The target is an HMA (heavy-metal-associated) domain-containing protein, or one domain of it. The binder, a nanobody, sits against its strands and the C-terminal loop that follows them.

Target sequence: MKKVMKIEGMSCGHCQARVEKALSEINGVTAKVNLGKKEAVIEYSSDIKDDVFVNAVTEAGYEVVSIAEKKGLFGR

Starting nanobody: ELQLVESGGGLVQAGGSLTVSCAASGSLSGIDSRGWSRQAPGKERELVAEILDDGDTNYADTVKGRFTISRDNAKNTLYLQMNSLKPEDTAMYYCAALRLDLETGEYTVYWGQGTQVTVSG

Predicted complex (target, then binder):
């Protein structure tokens, strides 16, 4: 299961690492940040409410613009 | 506005190979996935292959091991290499792109006009 989060306020590699760490501390979650797109792709294995992800990023000091399920073409 | 144009279709003998291409014009900003579907006469359109923006690929079971999707980001071009072709692969092949608007959460699918692949014999 994957979600994509749009994040403002990330300007450097330290910001990338901080967001990735904050999200990865959630049990069963890994995340990868793309600074150029201002996005985090969140991979998770259990049913987790979106506000868990949003709160982790906002508590790290960054603004969450949106979060959406990443489905791909096969996911419809 | 994103436009997709397929090329490379044609007639090929069973067991043969063919590569189809999809050129994109316009912005690929926000595109999460690009792929190929096909529609055979009398059948519904089915997804064949996709490549996500992170490079991960997915294939329909009917083509696994025979078809390979790839892309050239410098040319905004998507490819489908089709090997070991069977008469059952005969179809119109459509290029697709999936855009996710992160501000609304809405998906839009863009389709090309299609390129015919005919496998004889």
């Amino acid at each position: 299961m994957k979600k994509v989060m749009k994040i403002e306020g990330m300007s450097c590699g330290h910001c990338q690492a901080r967001v990735e760490k904050a999200l990865s501390e959630i049990n069963g979650v890994t995340a990868k940040v793309n600074l150029g797109k201002k996005e985090a792709v969140i991979e998770y294995s259990s049913d987790i409410k979106d506000d868990v992800f949003v709160n982790a990023v906002t508590e790290a000091g960054y603004e969450v613009v949106s979060i959406a399920e990443k489905k791909g073409l096969f996911g419809r | 506005e994103l436009q997709l144009v397929e090329s490379g279709g044609g007639l090929v003998q069973a067991g043969g190979s063919l590569t189809v291409s999809c050129a994109a014009s316009g912005s690929l900003s926000g595109i999460d996935s690009r792929g190929w579907s096909r529609q055979a006469p009398g059948k519904e359109r089915e997804l064949v292959a996709e490549i996500l923006d992170d490079g991960d690929t997915n294939y329909a079971d009917t083509v696994k091991g025979r078809f390979t999707i790839s892309r050239d980001n410098a040319k905004n071009t998507l490819y489908l290499q089709m090997n070991s072709l069977k008469p059952e692969d005969t179809a119109m092949y459509y290029c697709a792109a999936l855009r996710l608007d992160l501000e609304t959460g809405e998906y839009t699918v863009y389709w090309g006009q299609g390129t015919q692949v005919t496998v004889s014999g």

Numbering runs sequentially along each chain, without an antibody scheme. The target's strands present Lys2, Val4, Lys6, Glu39 and Val65 to Glu69, while its loop places Gly72, Leu73 and Phe74 among the basic Lys70, Lys71 and Arg76. All structures and effects here come from computation, not experiment. Each mutant is compared with its parent, the best design so far.

## Mutant 1: CDR3

Does Leu102Ile compromise predicted recognition of the target? No, recognition improves, and this mutant becomes the parent.

Both residues lie against the target's Val4, Lys6 and Glu39, with a backbone hydrogen bond to Ser66, so the local contacts do not explain the gain. Isoleucine's branching may subtly reseat the binder, whose Asp32 and Ser33 now reach target Gly72.

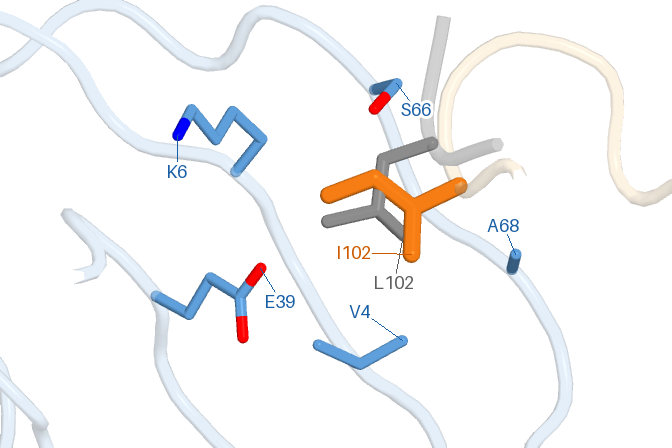
Leu102Ile, with the old side chain gray, the new one orange, and target residues including Val4, Lys6 and Ser66 blue. In every panel, a dashed line is a polar contact in that particular model; the discussion ignores those that don't recur across predictions.

## Mutant 2: CDR2 and CDR3

Does Asp56Trp+Tyr107Asn hurt modelled binding? Yes, it does, and the parent stays.

In the parent, Asp56 forms a salt bridge with target Lys2, while Tyr107 rests on target Lys71 and hydrogen-bonds to the backbone of Glu69 and Lys71. The mutant cannot be placed reliably, and this pair alone cannot show which mutation is responsible.

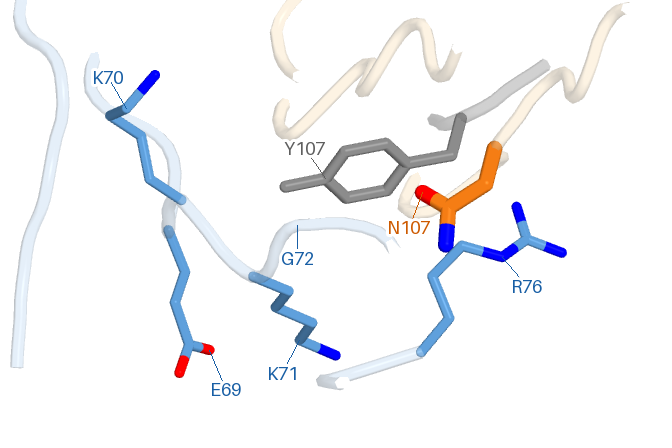
Tyr107Asn, laid onto the parent's pose, beside target Glu69 and Lys71.

## Mutant 3: CDR3

Compared with the parent, does Tyr107Asn alone improve predicted binding? No, binding declines, and the mutation is dropped.

Again no dependable pose emerges. Asparagine is probably too short to reproduce tyrosine's contacts with target Glu69 and Lys71, and it has no charge to offer instead.

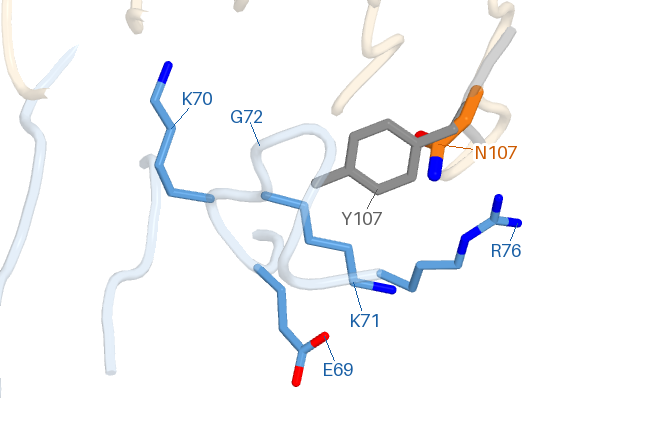
Tyr107Asn near target Glu69, Lys71 and Arg76.

## Mutant 4: CDR3

Is Tyr107Asp+Val109Tyr expected to bind more strongly or more weakly than the parent? Neither: it is about on par, so the parent remains.

Binder Asp107 trades tyrosine's backbone hydrogen bonds for a salt bridge with target Lys71. Binder residue 109, which only grazed target Arg76, now packs against Leu73. These gains may offset the losses, which include the CDR1 contacts with target Gly72.

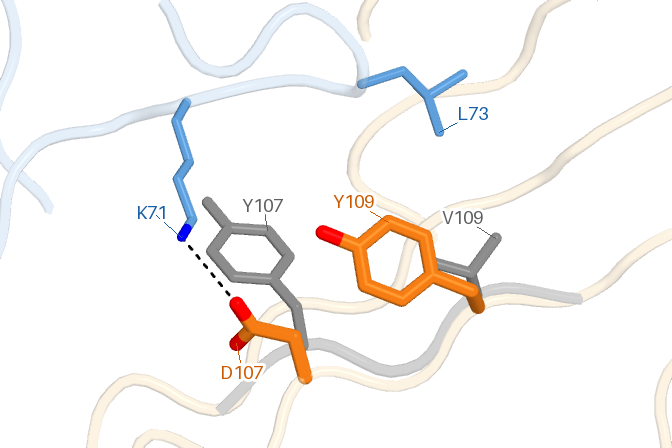
Tyr107Asp+Val109Tyr beside target Lys71 and Leu73, with the parent laid onto the new pose.

## Mutant 5: CDR2

Does Glu50Tyr compromise computed recognition? Yes, severely, and it is set aside.

The parent's Glu50 lies along target Gly72, Leu73 and Phe74 and hydrogen-bonds to the backbone of the last two. The mutant has no trustworthy pose. A carboxylate can accept bonds from neighbouring backbone amides, an arrangement that a bulky phenol probably cannot copy.

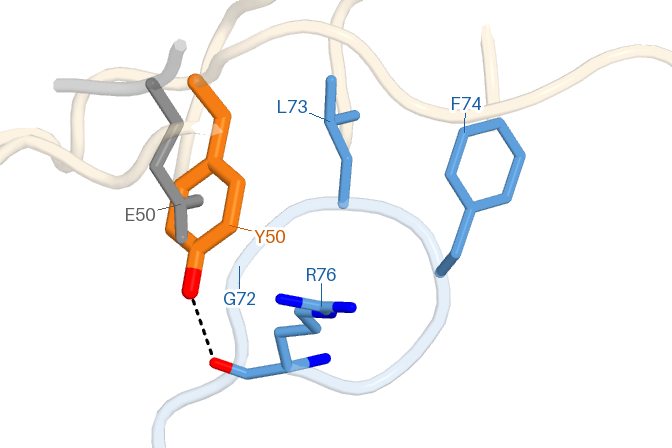
Glu50Tyr beside target Gly72, Leu73 and Phe74.

## Mutant 6: CDR2 and CDR3

Does Glu50Met+Ile102Leu hurt predicted binding? Yes, greatly, and neither mutation is kept.

The binder's placement becomes uncertain. Methionine approaches glutamate in size but lacks the carboxylate that holds the backbone of target Leu73 and Phe74. Restoring binder Leu102 also undoes the earlier gain, so both mutations probably contribute.

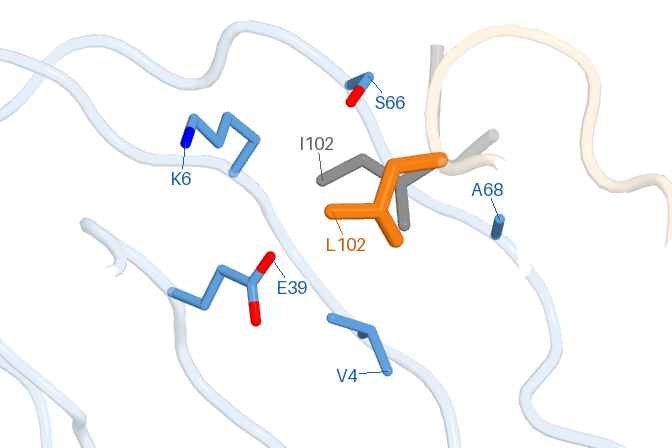
Ile102Leu near target Val4, Lys6 and Ser66.

## Mutant 7: CDR3

Does Tyr107Asp alone improve on the parent's modelled binding? No, the two are on a par, and Tyr107 stays.

The aspartate gives up tyrosine's contacts with target Glu69 and Lys71 and pairs with Arg76, while binder Asp32 switches its salt bridge from target Lys70 to Lys37. Since the similarly sized asparagine fares worse, negative charge appears to compensate beside this basic loop.

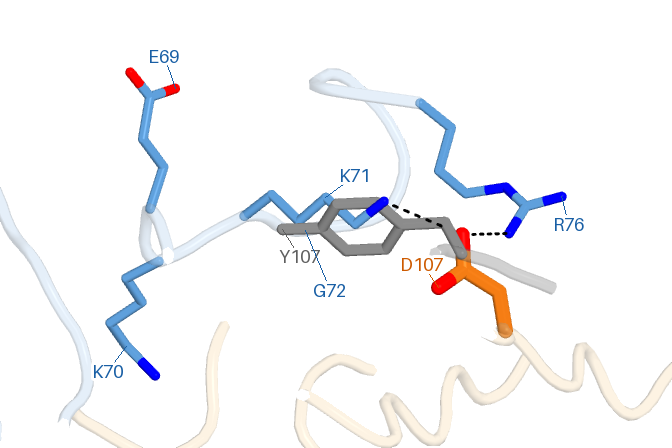
Tyr107Asp near target Glu69, Lys71 and Arg76.

## Mutant 8: CDR3

Is Glu103Leu+Gly105Val predicted to be a stronger or weaker binder than the parent? Stronger, and both mutations are carried forward.

Binder Glu103 only brushed target Val65 and Ser66, whereas leucine leans on Lys6. Binder Val105 skims target Ser66 to Ala68, where glycine skimmed only Ala68. Added nonpolar surface may outweigh the hydrogen bonds lost to target Lys71 and Phe74, though neither mutation can be credited separately.

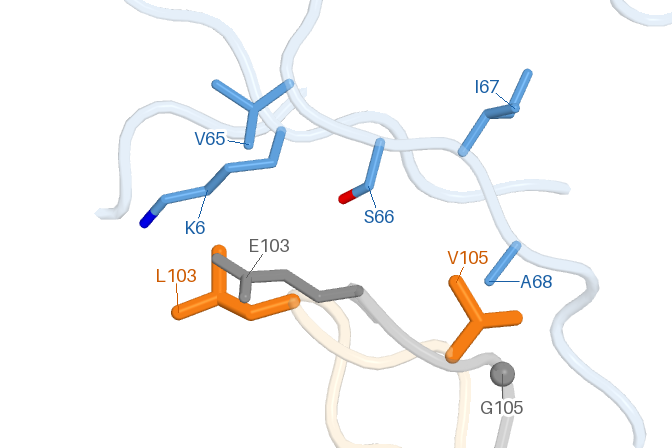
Glu103Leu+Gly105Val beside target Lys6 and Val65 to Ala68.

## Mutant 9: CDR3

Does Ile102Gln compromise predicted recognition? Yes, badly, so isoleucine is retained.

Glutamine still touches target Lys6 but loses both the packing against Val4 and the backbone hydrogen bond to Ser66. Binder Asp32 also loses its bonds to the target loop's backbone. A polar amide seems ill suited to a patch that accommodates leucine and isoleucine.

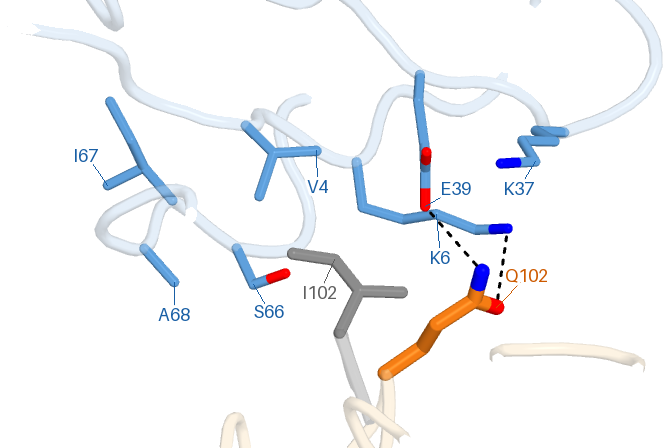
Ile102Gln near target Val4, Lys6 and Ser66.

## Mutant 10: CDR1

Does Ser33Asp hurt computed binding? Yes, by a wide margin, and the parent stands.

The binder's small Ser33 fits against target Gly72. With aspartate there is no reliable pose, perhaps because a larger, charged group is hard to bury so close to the loop's backbone.

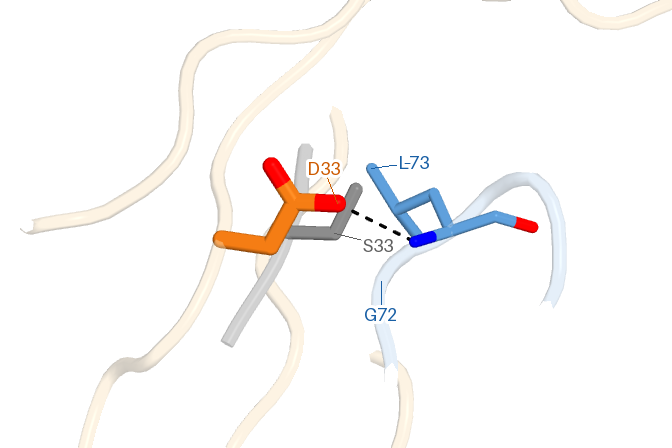
Ser33Asp beside target Gly72 and Leu73.

## Mutant 11: CDR1

Relative to the parent, does Asp32Tyr improve expected binding? No, it is about level, and the mutation is not adopted.

Aspartate makes a salt bridge with target Lys70 and hydrogen bonds to the backbone of Lys71 and Gly72. Tyrosine loses these but stays against Lys70, reaches Val4 and hydrogen-bonds to Glu39, apparently an even exchange.

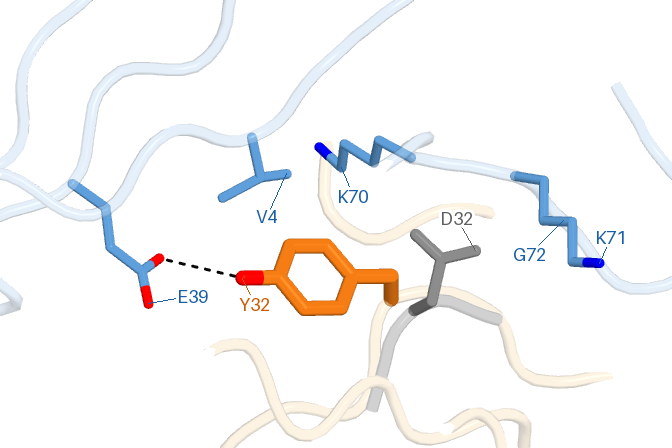
Asp32Tyr among target Val4, Glu39 and Lys70.

## Mutant 12: CDR1

Is Asp32Thr modelled as a stronger or weaker binder than the parent? Stronger, and it becomes the new parent.

Threonine keeps the packing against target Lys70 and the bond to Lys71's backbone, giving up the salt bridge and the Gly72 bond. Binder Glu50 and Tyr107 regain hydrogen bonds to target Phe74 and Lys71, respectively, and binder Leu100 reaches target Val4. A small neutral residue may let the whole interface settle better.

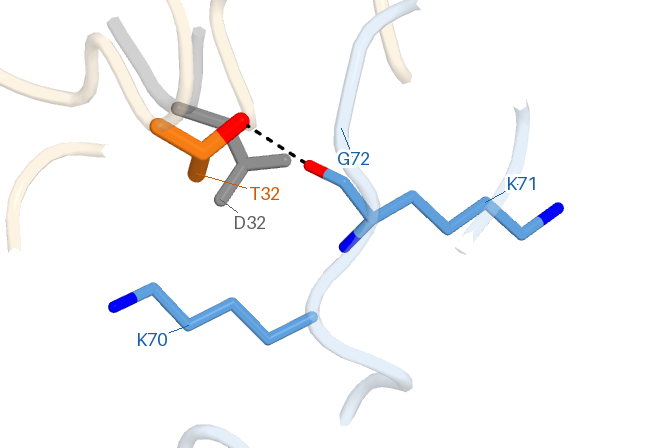
Asp32Thr beside target Lys70, Lys71 and Gly72.

## Mutant 13: CDR3

Does Tyr107Arg compromise modelled recognition? Yes, sharply, and tyrosine is kept.

Arginine still lies on target Lys71, but its backbone partners shift from Glu69 and Lys71 to Lys71 and Gly72. Binder Thr32 loses its hydrogen bond, and binder Leu100 leaves target Val4. Positive charge is probably unwelcome by this basic loop, consistent with aspartate being tolerated.

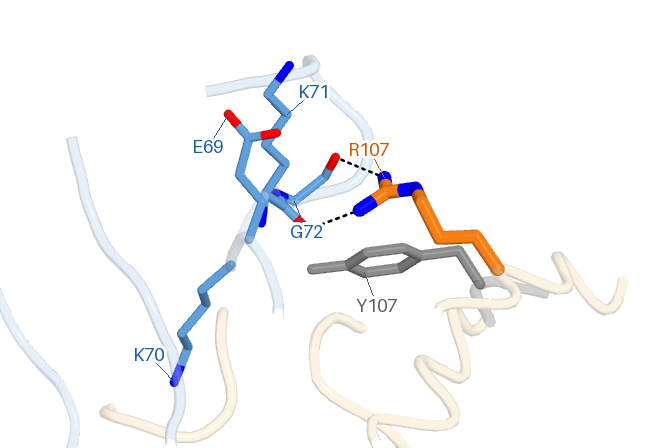
Tyr107Arg alongside target Glu69 to Gly72.

## Mutant 14: CDR3

Does Leu100Trp hurt predicted binding? Yes, heavily, and the parent is unchanged.

Binder Leu100 nestles against target Val4 and Ala68. Tryptophan is also hydrophobic, yet the mutant yields no convincing pose, which suggests that its rings are too large for the space.

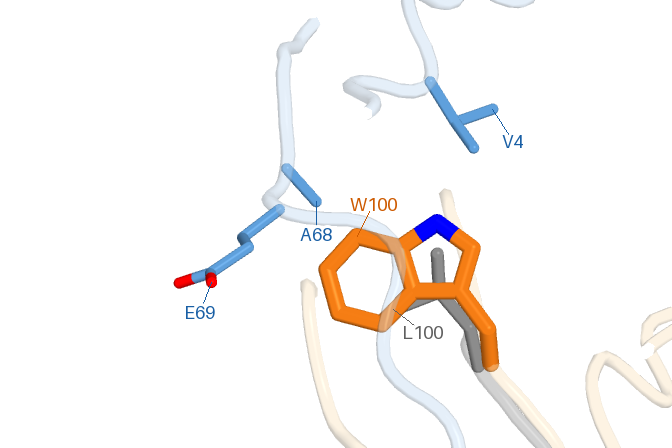
Leu100Trp, laid onto the parent's pose, near target Val4, Ala68 and Glu69.

## Mutant 15: CDR2 and CDR3

Does Glu50Tyr+Leu103Asp improve computed binding over the parent? No, binding declines steeply, and both mutations are discarded.

Binder Tyr50 touches target Gly72 and Leu73 but loses Phe74 and glutamate's backbone hydrogen bonds. Binder Asp103 forms a salt bridge with target Lys6, which leucine only grazes in this parent. Glu50Tyr was very damaging alone and is the likelier cause, leaving the effect of Leu103Asp unknown.

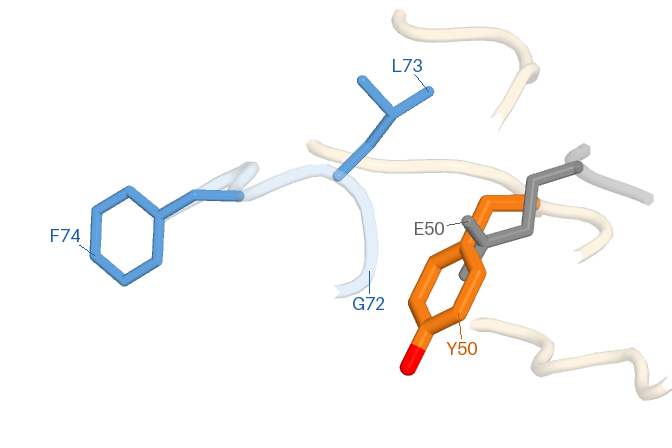
Glu50Tyr with target Gly72, Leu73 and Phe74.

## Mutant 16: CDR1

Is Arg34Met a stronger or weaker predicted binder than the parent? Neither: they are about equal, and arginine stays.

Both side chains make only glancing contact with target Leu73, so the positive charge seems to contribute little here.

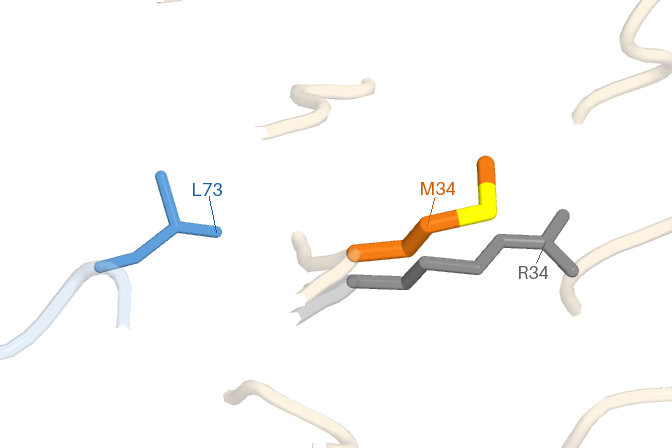
Arg34Met near target Leu73.

## Mutant 17: CDR3

Does Ala96Tyr compromise expected recognition? Yes, recognition suffers, and alanine remains.

Either residue packs against target Leu73. With tyrosine, binder Val109 also reaches that leucine, but binder Glu50 stops packing against it and binder Ser33 leaves target Gly72. The ring may nudge the loop out of its seat.

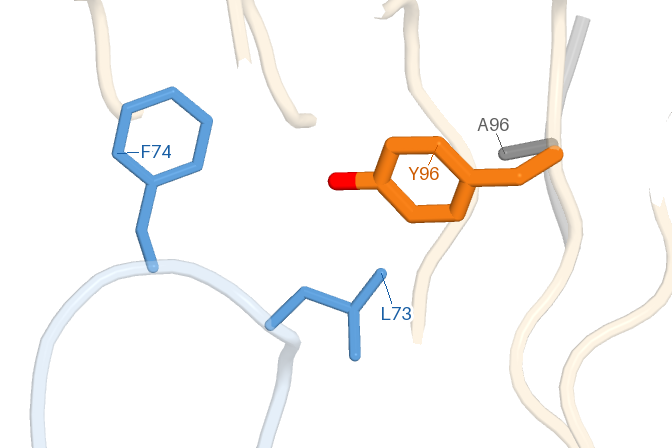
Ala96Tyr beside target Leu73 and Phe74.

## Mutant 18: CDR1

Does Arg34Asn hurt modelled binding? No, binding is essentially unchanged, and the parent is kept.

Like arginine, asparagine scarcely reaches target Leu73, again suggesting a permissive position. A new contact between binder Val109 and that leucine brings no clear benefit.

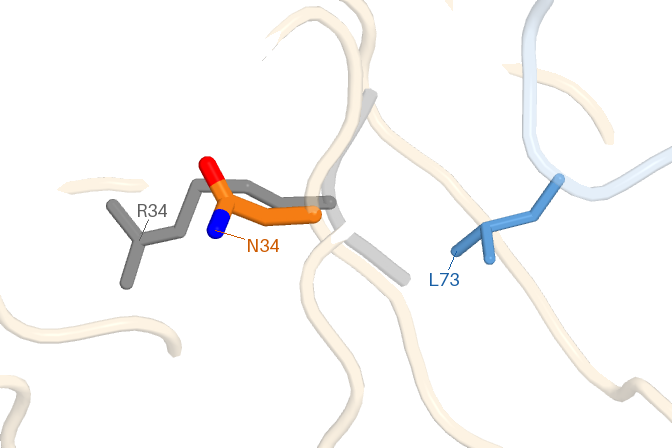
Arg34Asn near target Leu73.

## Mutant 19: CDR1 and CDR2

Compared with the parent, does Arg34Ser+Glu50Trp improve predicted binding? No, binding falls far below it, and the pair is rejected.

Binder residue 34 stays marginal to target Leu73. Binder Trp50 abandons glutamate's contacts with target Gly72 to Phe74 for packing and a backbone hydrogen bond at Arg76. Target Phe74 exchanges binder Asn58 for Trp111. Given the tolerance at position 34, tryptophan is the likelier cause, though it is not tested alone.

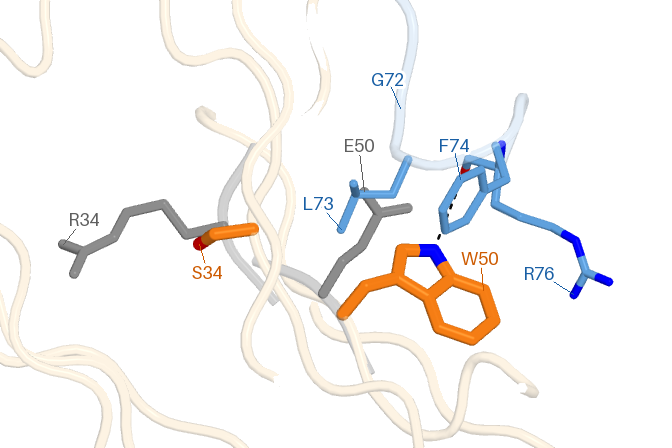
Arg34Ser+Glu50Trp near target Gly72, Leu73, Phe74 and Arg76.

## What the predictions favor

The best design is mutant 12, which carries Asp32Thr+Leu102Ile+Glu103Leu+Gly105Val. It ranks far above the start in predicted binding, with moderate confidence in its modelled interface.

Final nanobody: ELQLVESGGGLVQAGGSLTVSCAASGSLSGITSRGWSRQAPGKERELVAEILDDGDTNYADTVKGRFTISRDNAKNTLYLQMNSLKPEDTAMYYCAALRLDILTVEYTVYWGQGTQVTVSG

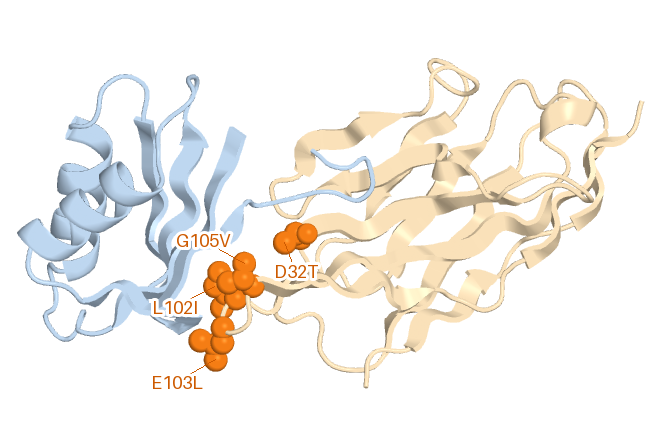
The final complex, with the target pale blue, the binder pale orange, and side chains that differ from the start as orange spheres.

Along the target's loop, the predictions favor a binder that hydrogen-bonds to the backbone and surrounds Leu73 and Phe74. Binder Glu50 does both, supported by Leu47, Asn58 and Leu98 and by small residues at 33 and 96. Threonine is preferred at binder position 32, while 107 accepts tyrosine or aspartate.

Against the target's strands, they favor aliphatic side chains in CDR3: Leu100, Ile102 and, as a pair, Leu103 and Val105. Binder Asp53 and Asp54 add salt bridges to target Lys70 and Lys2, though their worth is untested.

Binder position 34 appears forgiving. The changes predicted to be worth avoiding are loss of the carboxylate at 50, large rings at 96 or 100, aspartate at 33, glutamine at 102, and asparagine or especially arginine at 107.